A phenylalanine on one strand of a bacterial YcgL domain-containing protein lay at the heart of this binding site. An 81-residue minibinder met it with its first and third helices, which also reached the surrounding strands and loops.

Target sequence: MRIYIFKSDANKELRAFSDDPSGTKLPGQFRPWHAFGVIAAGKSPPHRLPRDQIEKAIGDRGFQLWRMKPKLETA

Starting binder: SIKEAEAEQTEFLDMMQKKFSKKIKSKRKKRKLRRLARRARRRLRRIARKYAGKEGGYDKAQAEMIDYMEDVNDEMAALAQ

Structure prediction before any mutation:
Amino acid sequence: MRIYIFKSDANKELRAFSDDPSGTKLPGQFRPWHAFGVIAAGKSPPHRLPRDQIEKAIGDRGFQLWRMKPKLETA
Amino acid sequence: SIKEAEAEQTEFLDMMQKKFSKKIKSKRKKRKLRRLARRARRRLRRIARKYAGKEGGYDKAQAEMIDYMEDVNDEMAALAQ
């Protein structure tokens, strides 16, 4: 399956993965969500995240939340 | 392959551009949106070339492309406000 990556405006460290690019399955308490990336079918997510765990969560509840570590100043 | 990663992100970029284009009514802002999208396509191609043929290049290129696409999304959203 293709996996879309979302960023929460309510929580800048929070990301989500879902199979639906509209983000309607994502928890409403962190709205608005913005889809900004895509992971092709069969490819590993960035940051060595476990694709199988993400796919299981998407099948179970429609999404997987992930908290990104705070970034230092970007180059 | 890295070309496949570029193609996937470019397809998503096209979808993003179409989505925000529908929300923008100003001709000036639509022109800025097209220019932003053209710049983004060039950057994605440059990232793909940067990692071509390198060990672990796909993963590095994908991560850099996704990080950049986050910035592109922010800029397009700002135009649509």
């Amino acid at each position: 399956m293709r996996i879309y990556i979302f960023k929460s405006d309510a929580n800048k460290e929070l990301r989500a993965f879902s199979d639906d690019p509209s983000g309607t399955k994502l928890p409403g308490q962190f709205r608005p969500w913005h889809a900004f990336g895509v992971i092709a079918a069969g490819k590993s997510p960035p940051h060595r995240l476990p694709r199988d765990q993400i796919e299981k969560a998407i099948g179970d509840r429609g999404f997987q939340l992930w908290r990104m570590k705070p970034k230092l100043e970007t180059a | 392959s890295i070309k496949e990663a570029e193609a996937e992100q470019t397809e998503f970029l096209d979808m993003m551009q179409k989505k925000f284009s529908k929300k923008i009514k100003s001709k000036r802002k639509k022109r800025k949106l097209r220019r932003l999208a053209r710049r983004a396509r060039r950057r994605l191609r440059r990232i793909a070339r940067k990692y071509a043929g390198k060990e672990g290049g796909y993963d590095k290129a994908q991560a850099e492309m996704i990080d950049y696409m986050e910035d592109v999304n922010d800029e397009m959203a700002a135009l649509a406000q």

Every structure and outcome here was predicted by a model, and none was tested in the laboratory.

At the start, binder residues Phe12, Ile66, Glu70 and Asn73 gathered around that phenylalanine, target Phe36, while acidic side chains paired with target Arg2, Lys7 and Arg15. Each variant was made from, and compared with, the best design so far, called the baseline. All replacements were in the binder.

## Variant 1: Phe20His

Phe20His, in helix 1, left predicted affinity about the same and was not kept. Neither ring made steady contact with the target, which may explain the indifference, although binder Gln62 lost its hydrogen bond to the backbone of target Ser44.

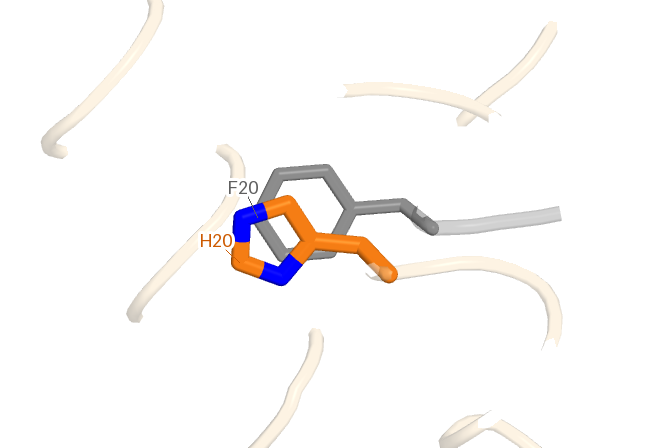
Phe20His, with the old side chain gray and the new one orange; target residues, blue in close-ups, were too distant to draw here. Here and below, any dashes link polar atoms that lie close in one sampled model; the text follows the consensus of the predictions, so the two can differ.

## Variant 2: Phe12Leu

Predicted affinity was higher with Phe12Leu in helix 1, and this became the baseline. The phenylalanine had rested against target Tyr4, Ala35, Phe36 and Gly37. Leucine kept those neighbors and added Val38, suggesting that a smaller nonpolar side chain fitted the strands more comfortably.

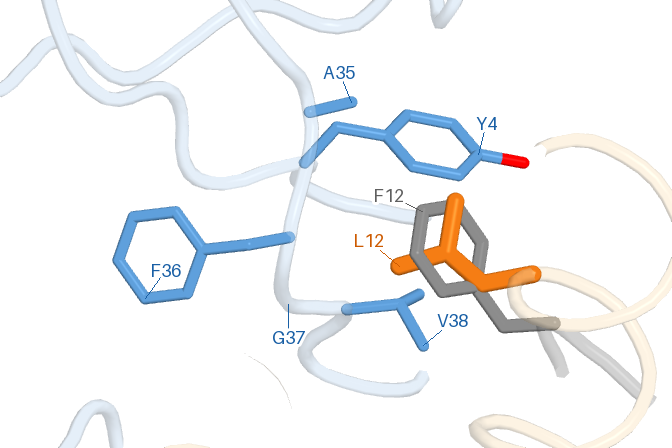
Phe12Leu among target Tyr4, Ala35, Phe36, Gly37 and Val38.

## Variant 3: Glu8Asp/Ala63Glu

Glu8Asp/Ala63Glu raised predicted affinity, and both replacements were carried forward. In helix 1, the shorter Asp8 preserved the salt bridge to target Arg2 but gave up contact with Ala40.

In helix 3, Ala63 had made no lasting contact. Glu63 lay against target Pro46 and His47 and hydrogen-bonded to the histidine's backbone and side chain, while binder Asp67 gained its own hydrogen bond to that histidine. Engaging this loop plausibly helped, though the paired change did not separate the two contributions.

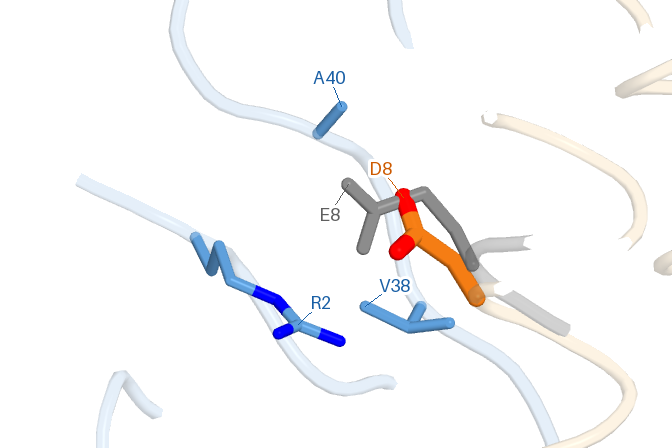
Glu8Asp beside target Arg2, Val38 and Ala40.

## Variant 4: Glu70Trp

Glu70Trp, in helix 3, lowered predicted affinity and was dropped. Glutamate had formed salt bridges with target Lys7 and Arg15 while touching Phe36. Tryptophan leaned on all three and hydrogen-bonded to Lys7 through its backbone, but binder Met16 lost touch with Phe36. The bulky ring's contacts apparently did not repay the lost charge pairing.

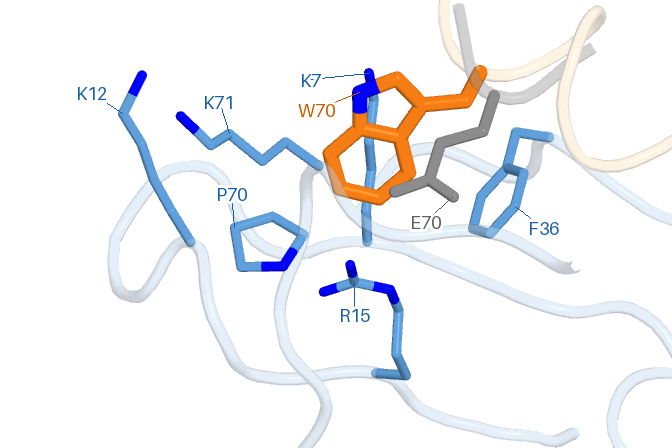
Glu70Trp with target residues including Lys7, Arg15 and Phe36.

## Variant 5: Glu63Arg

Reversing a helix 3 charge with Glu63Arg gave lower predicted affinity, so glutamate stayed. Arginine only grazed target His47, without the hydrogen bonds or the contact with Pro46, and binder Asp67 lost its bond to His47 too. This loop seemed to prefer a hydrogen-bond acceptor to arginine's donors.

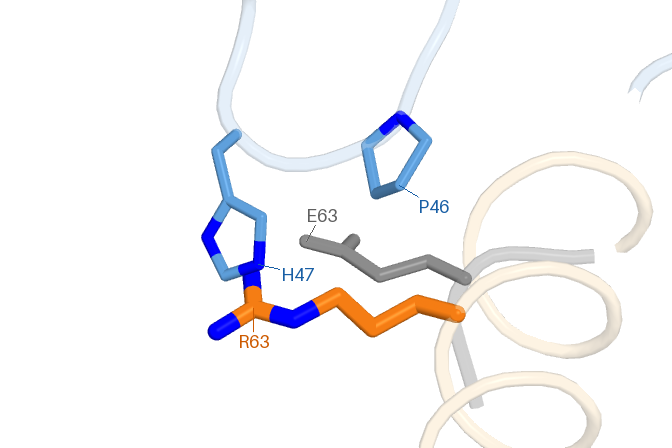
Glu63Arg next to target Pro46 and His47.

## Variant 6: Gln62Asp/Ile66Asn

With Gln62Asp/Ile66Asn in helix 3, predicted affinity was far lower, and the baseline stood. Gln62 had bonded to the backbone of target Ser44, and Ile66 had nestled among target Ile5, Phe36, Gly37 and Pro46. The variant could not be placed reliably on the target, so its contacts were unknown. A polar group in that greasy patch was a likely cost, but shortening residue 62 and making it acidic may also have mattered.

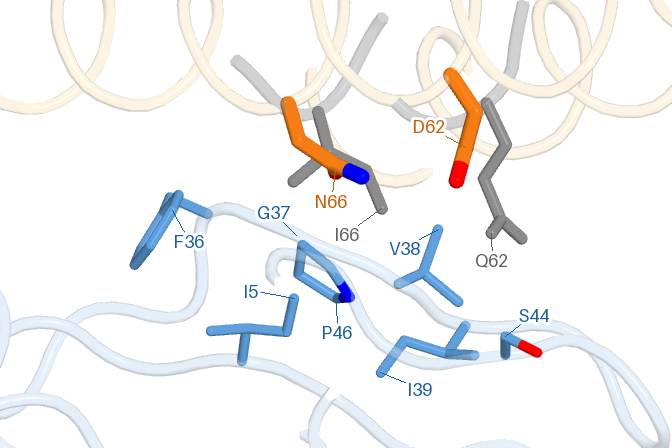
Gln62Asp/Ile66Asn with target residues including Ile5, Phe36, Ser44 and Pro46.

## Variant 7: Glu11Gln/Glu70Tyr

Glu11Gln/Glu70Tyr, spanning helices 1 and 3, made little difference to predicted affinity and was not adopted. Gln11 merely brushed target Arg2, where glutamate had formed a salt bridge. Tyr70 traded the bridges to target Lys7 and Arg15 for packing against them and a backbone hydrogen bond to Lys7, while staying against Phe36. Those bridges therefore looked replaceable. Tryptophan had made much the same contacts, so they did not explain why this variant fared better.

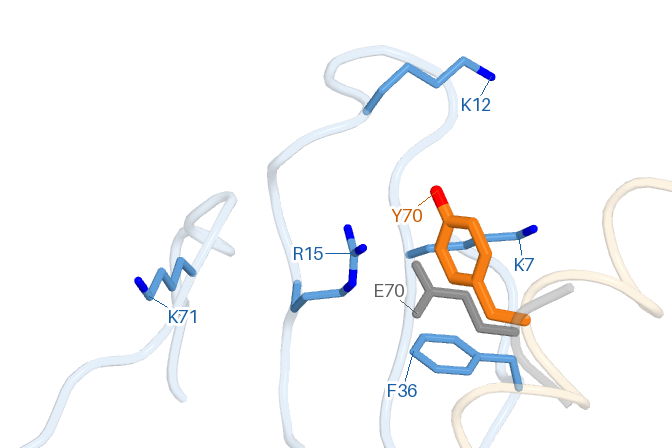
Glu70Tyr with target residues including Lys7, Arg15 and Phe36.

## Variant 8: Phe20Tyr

Predicted affinity held steady with Phe20Tyr, and phenylalanine remained. In this baseline, the helix 1 ring reached target His34. Tyrosine kept that contact and added a hydrogen bond to it, perhaps worth little because water could serve the same groups.

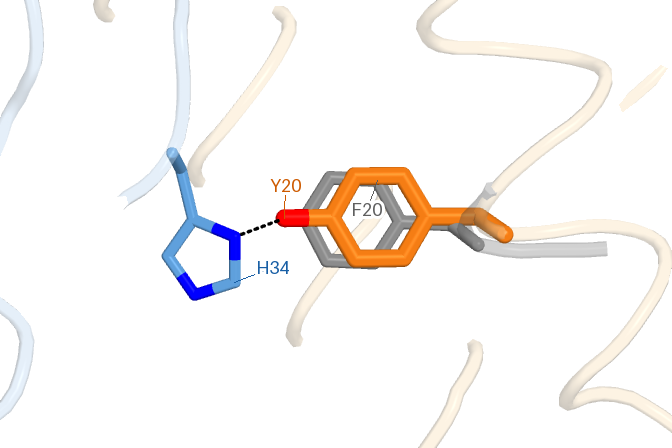
Phe20Tyr beside target His34.

## Variant 9: Asp8Ser

Asp8Ser, in helix 1, was set aside with lower predicted affinity. Serine lost the salt bridge and only skimmed target Arg2 and Val38. Across the interface, binder Glu63 lost its bond to the backbone of target His47, and binder Asp67 its bond to the side chain, so the cost may not have been purely local.

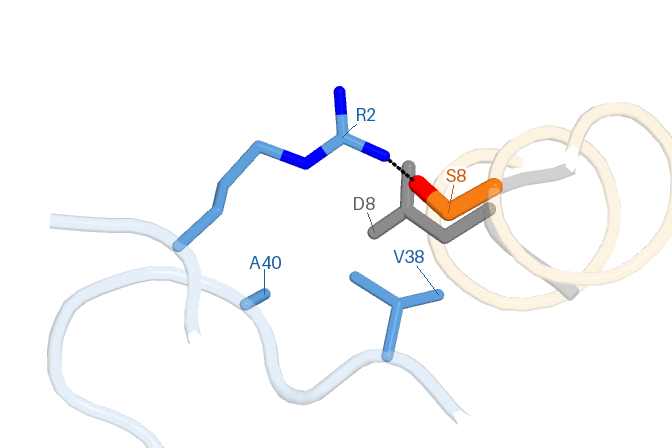
Asp8Ser near target Arg2, Val38 and Ala40.

## Variant 10: Asp8Glu/Asn73Phe

Predicted affinity fell steeply with Asp8Glu/Asn73Phe, and neither replacement was kept. Glu8 retained the bridge to target Arg2 and regained Ala40. In helix 3, Asn73 had touched target Phe36, whereas phenylalanine lay against Lys7 and His34, and binder Phe20 lost its contact with His34. Crowding by the new ring was one possible cause, though it was never tried alone.

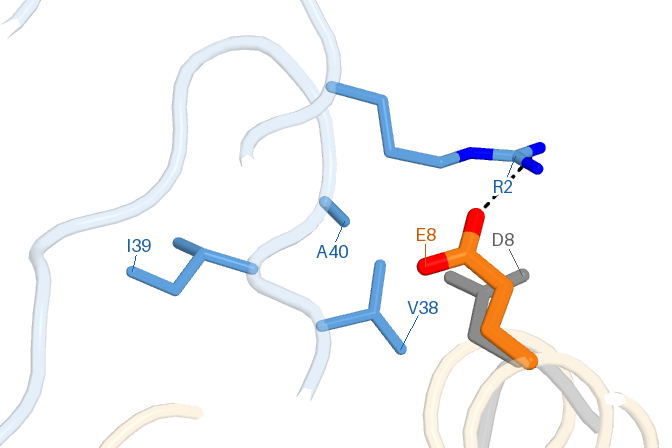
Asp8Glu with target Arg2, Val38, Ile39 and Ala40.

## Variant 11: Leu12Glu/Glu63Asp

Leu12Glu/Glu63Asp came out lower in predicted affinity, leaving the baseline intact. Glu12 still touched target Phe36 and Gly37 but lost Ala35, and it brought a charge to a nonpolar surface. Asp63 kept target Pro46 but no longer bonded to His47, probably for lack of reach. Either change could have been responsible.

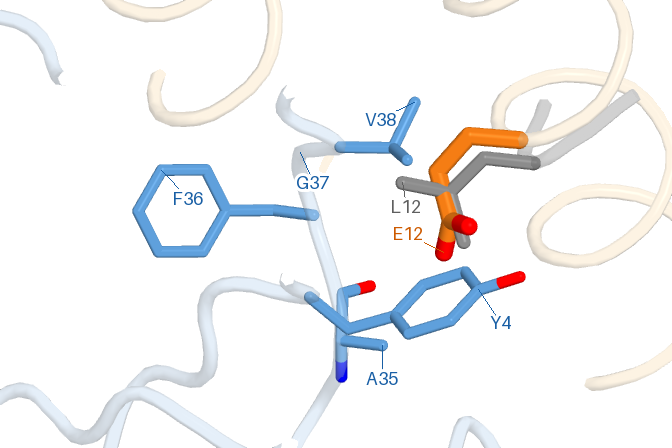
Leu12Glu among target Tyr4, Ala35, Phe36, Gly37 and Val38.

## Variant 12: Phe20Ser/Asp67Lys

Combining helix 1 and helix 3 replacements in Phe20Ser/Asp67Lys lowered predicted affinity, and both were discarded. Phe20 had touched target His34, and Asp67 had hydrogen-bonded to target His47. Neither successor held a steady contact, and binder Met16, Lys19 and Glu63 also lost interactions. With losses on both helices, the cost could not be assigned to one replacement.

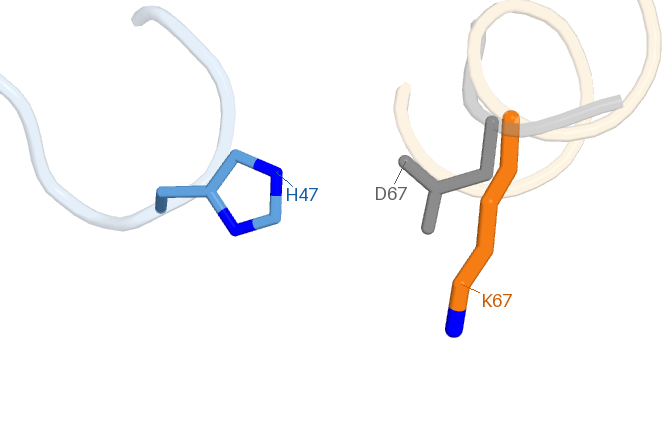
Asp67Lys near target His47.

## Variant 13: Glu70Asp

Shortening a helix 3 acid with Glu70Asp left predicted affinity essentially unchanged, and the baseline stayed. Aspartate preserved the bridges to target Lys7 and Arg15 and the contact with Phe36, adding a backbone hydrogen bond to Lys7. These long, flexible partners could presumably accommodate either acid.

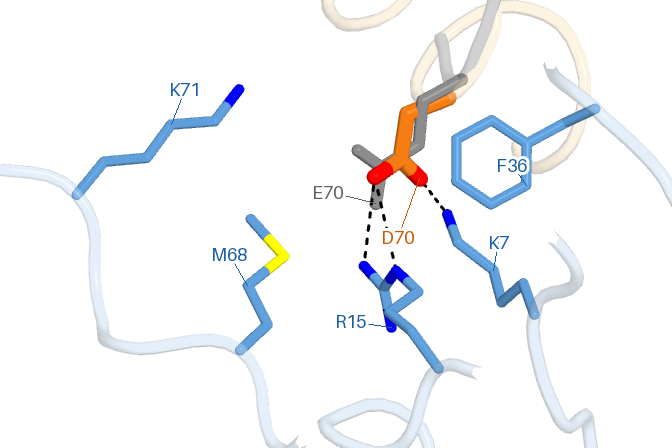
Glu70Asp with target residues including Lys7, Arg15 and Phe36.

## Variant 14: Asp8Pro

Asp8Pro, in helix 1, roughly matched the baseline in predicted affinity and was not retained. Proline gave up the bridge to target Arg2 and settled against Val38. Unlike serine, it left the bonds to target His47 intact. That, or the new nonpolar contact, may have made the salt bridge dispensable.

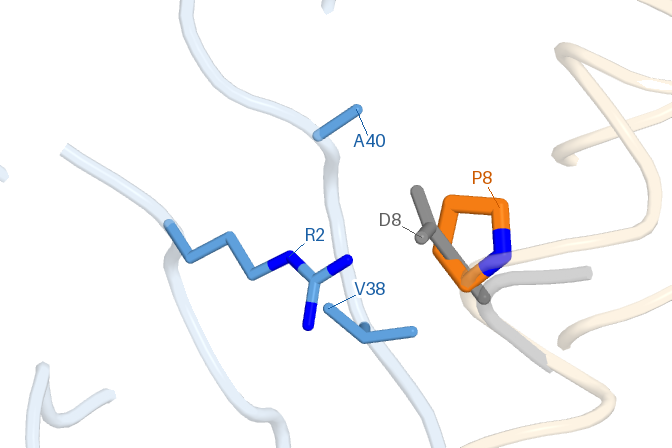
Asp8Pro beside target Arg2, Val38 and Ala40.

## Variant 15: Leu33Met/Ile66Glu

Far lower predicted affinity ruled out Leu33Met/Ile66Glu. Binder position 33, in helix 2, had no steady target contact before or after. Glu66 abandoned the patch formed by target Ile5, Phe36, Gly37 and Pro46 for a salt bridge with Arg48, while binder Gln62 and Glu63 lost their bonds to the loop's backbone. The contacts pointed to position 66, although that replacement was not isolated.

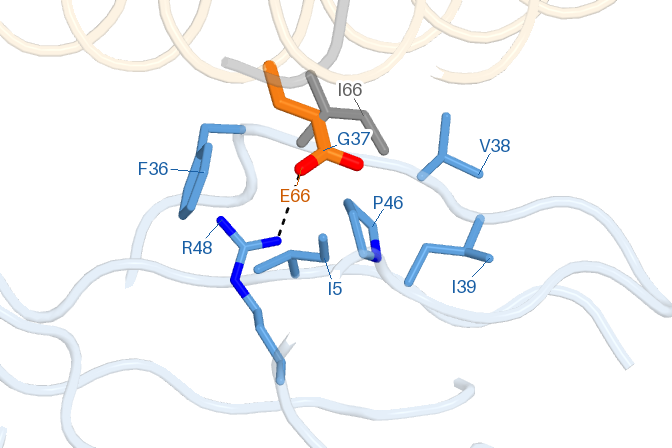
Ile66Glu with target residues including Ile5, Phe36, Pro46 and Arg48.

## Variant 16: Leu12Ala

Leu12Ala, in helix 1, gave higher predicted affinity and became the baseline. Leucine had covered target Ala35, Phe36 and Gly37, while alanine touched only Phe36. However, binder Asp8 now met target Val38, and binder Glu11 packed against and hydrogen-bonded to target Tyr4. A smaller side chain may have let the helix settle closer, outweighing losses such as the bridge from binder Glu70 to target Lys7.

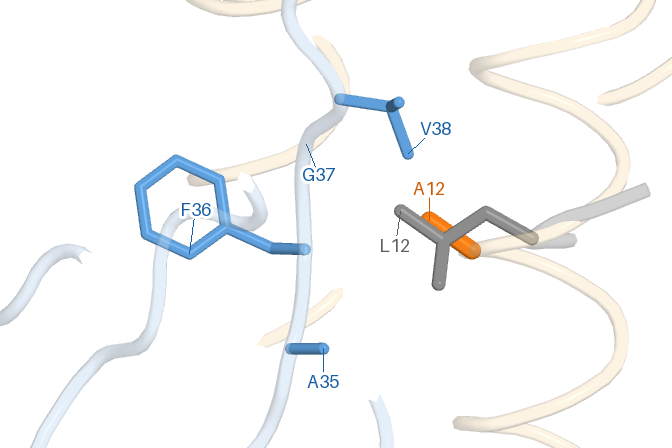
Leu12Ala with target Ala35, Phe36, Gly37 and Val38.

## Variant 17: Lys19Met/Gln62Tyr

Predicted affinity was much lower for Lys19Met/Gln62Tyr, which was rejected. In helix 1, Met19 stayed against target His34 but lacked lysine's hydrogen bond to the Trp33 backbone. In helix 3, Tyr62 exchanged the bond to the backbone of target Ser44 for contact with Ile39, and neighboring Glu63 lost part of its hold on the loop. The lost backbone bonds offered a likely explanation, without singling out either replacement.

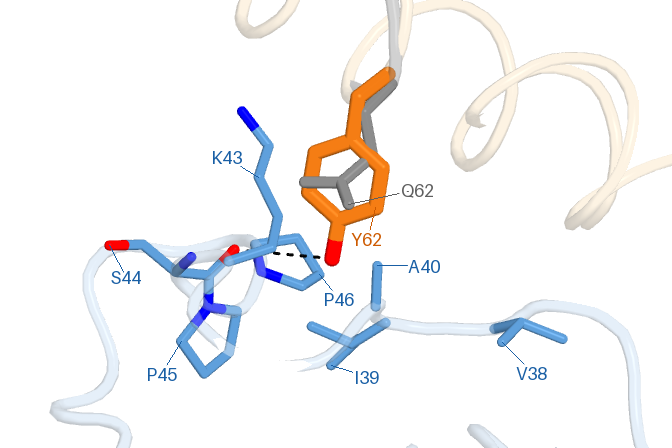
Gln62Tyr with target residues including Ile39, Ser44 and Pro46.

## The overall best design

Variant 16 ranked best, with far higher predicted affinity than the start. It carried Glu8Asp/Phe12Ala/Ala63Glu.

Final binder: SIKEAEADQTEALDMMQKKFSKKIKSKRKKRKLRRLARRARRRLRRIARKYAGKEGGYDKAQEEMIDYMEDVNDEMAALAQ

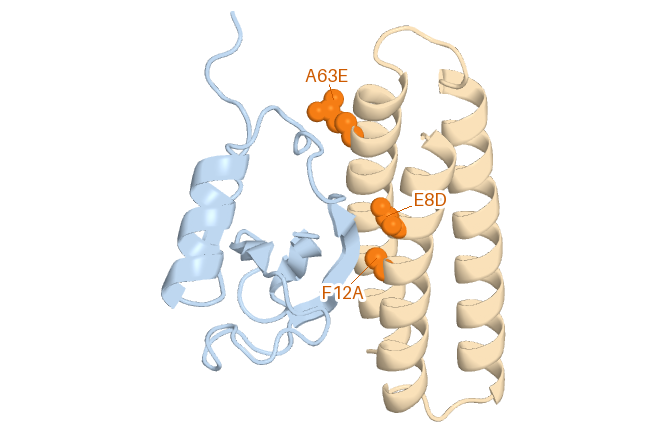
The final complex, with the target pale blue, the binder pale orange and side chains that differ from the start as orange spheres.

Around target Phe36, the predictions favored nonpolar binder residues of suitable size. At position 12, alanine beat leucine, which beat phenylalanine. Isoleucine suited position 66, against target Ile5 and Pro46; both paired variants that made it polar fared far worse.

Along the target loop from Ser44 to His47, they favored hydrogen-bonding partners: most clearly binder Glu63, with Gln62 and Asp67 supported only by paired replacements. Elsewhere there was latitude. Binder position 8 accepted aspartate or proline, position 20 several aromatic rings, and position 70 either acid, or tyrosine alongside Glu11Gln.

The predictions argued against serine at 8, arginine at 63 and tryptophan at 70, and more tentatively against a charge at 12 or a large ring at 62 or 73. Above all, they favored a small residue at 12, a hydrophobic one at 66, and an acid at 63 long enough to reach target His47.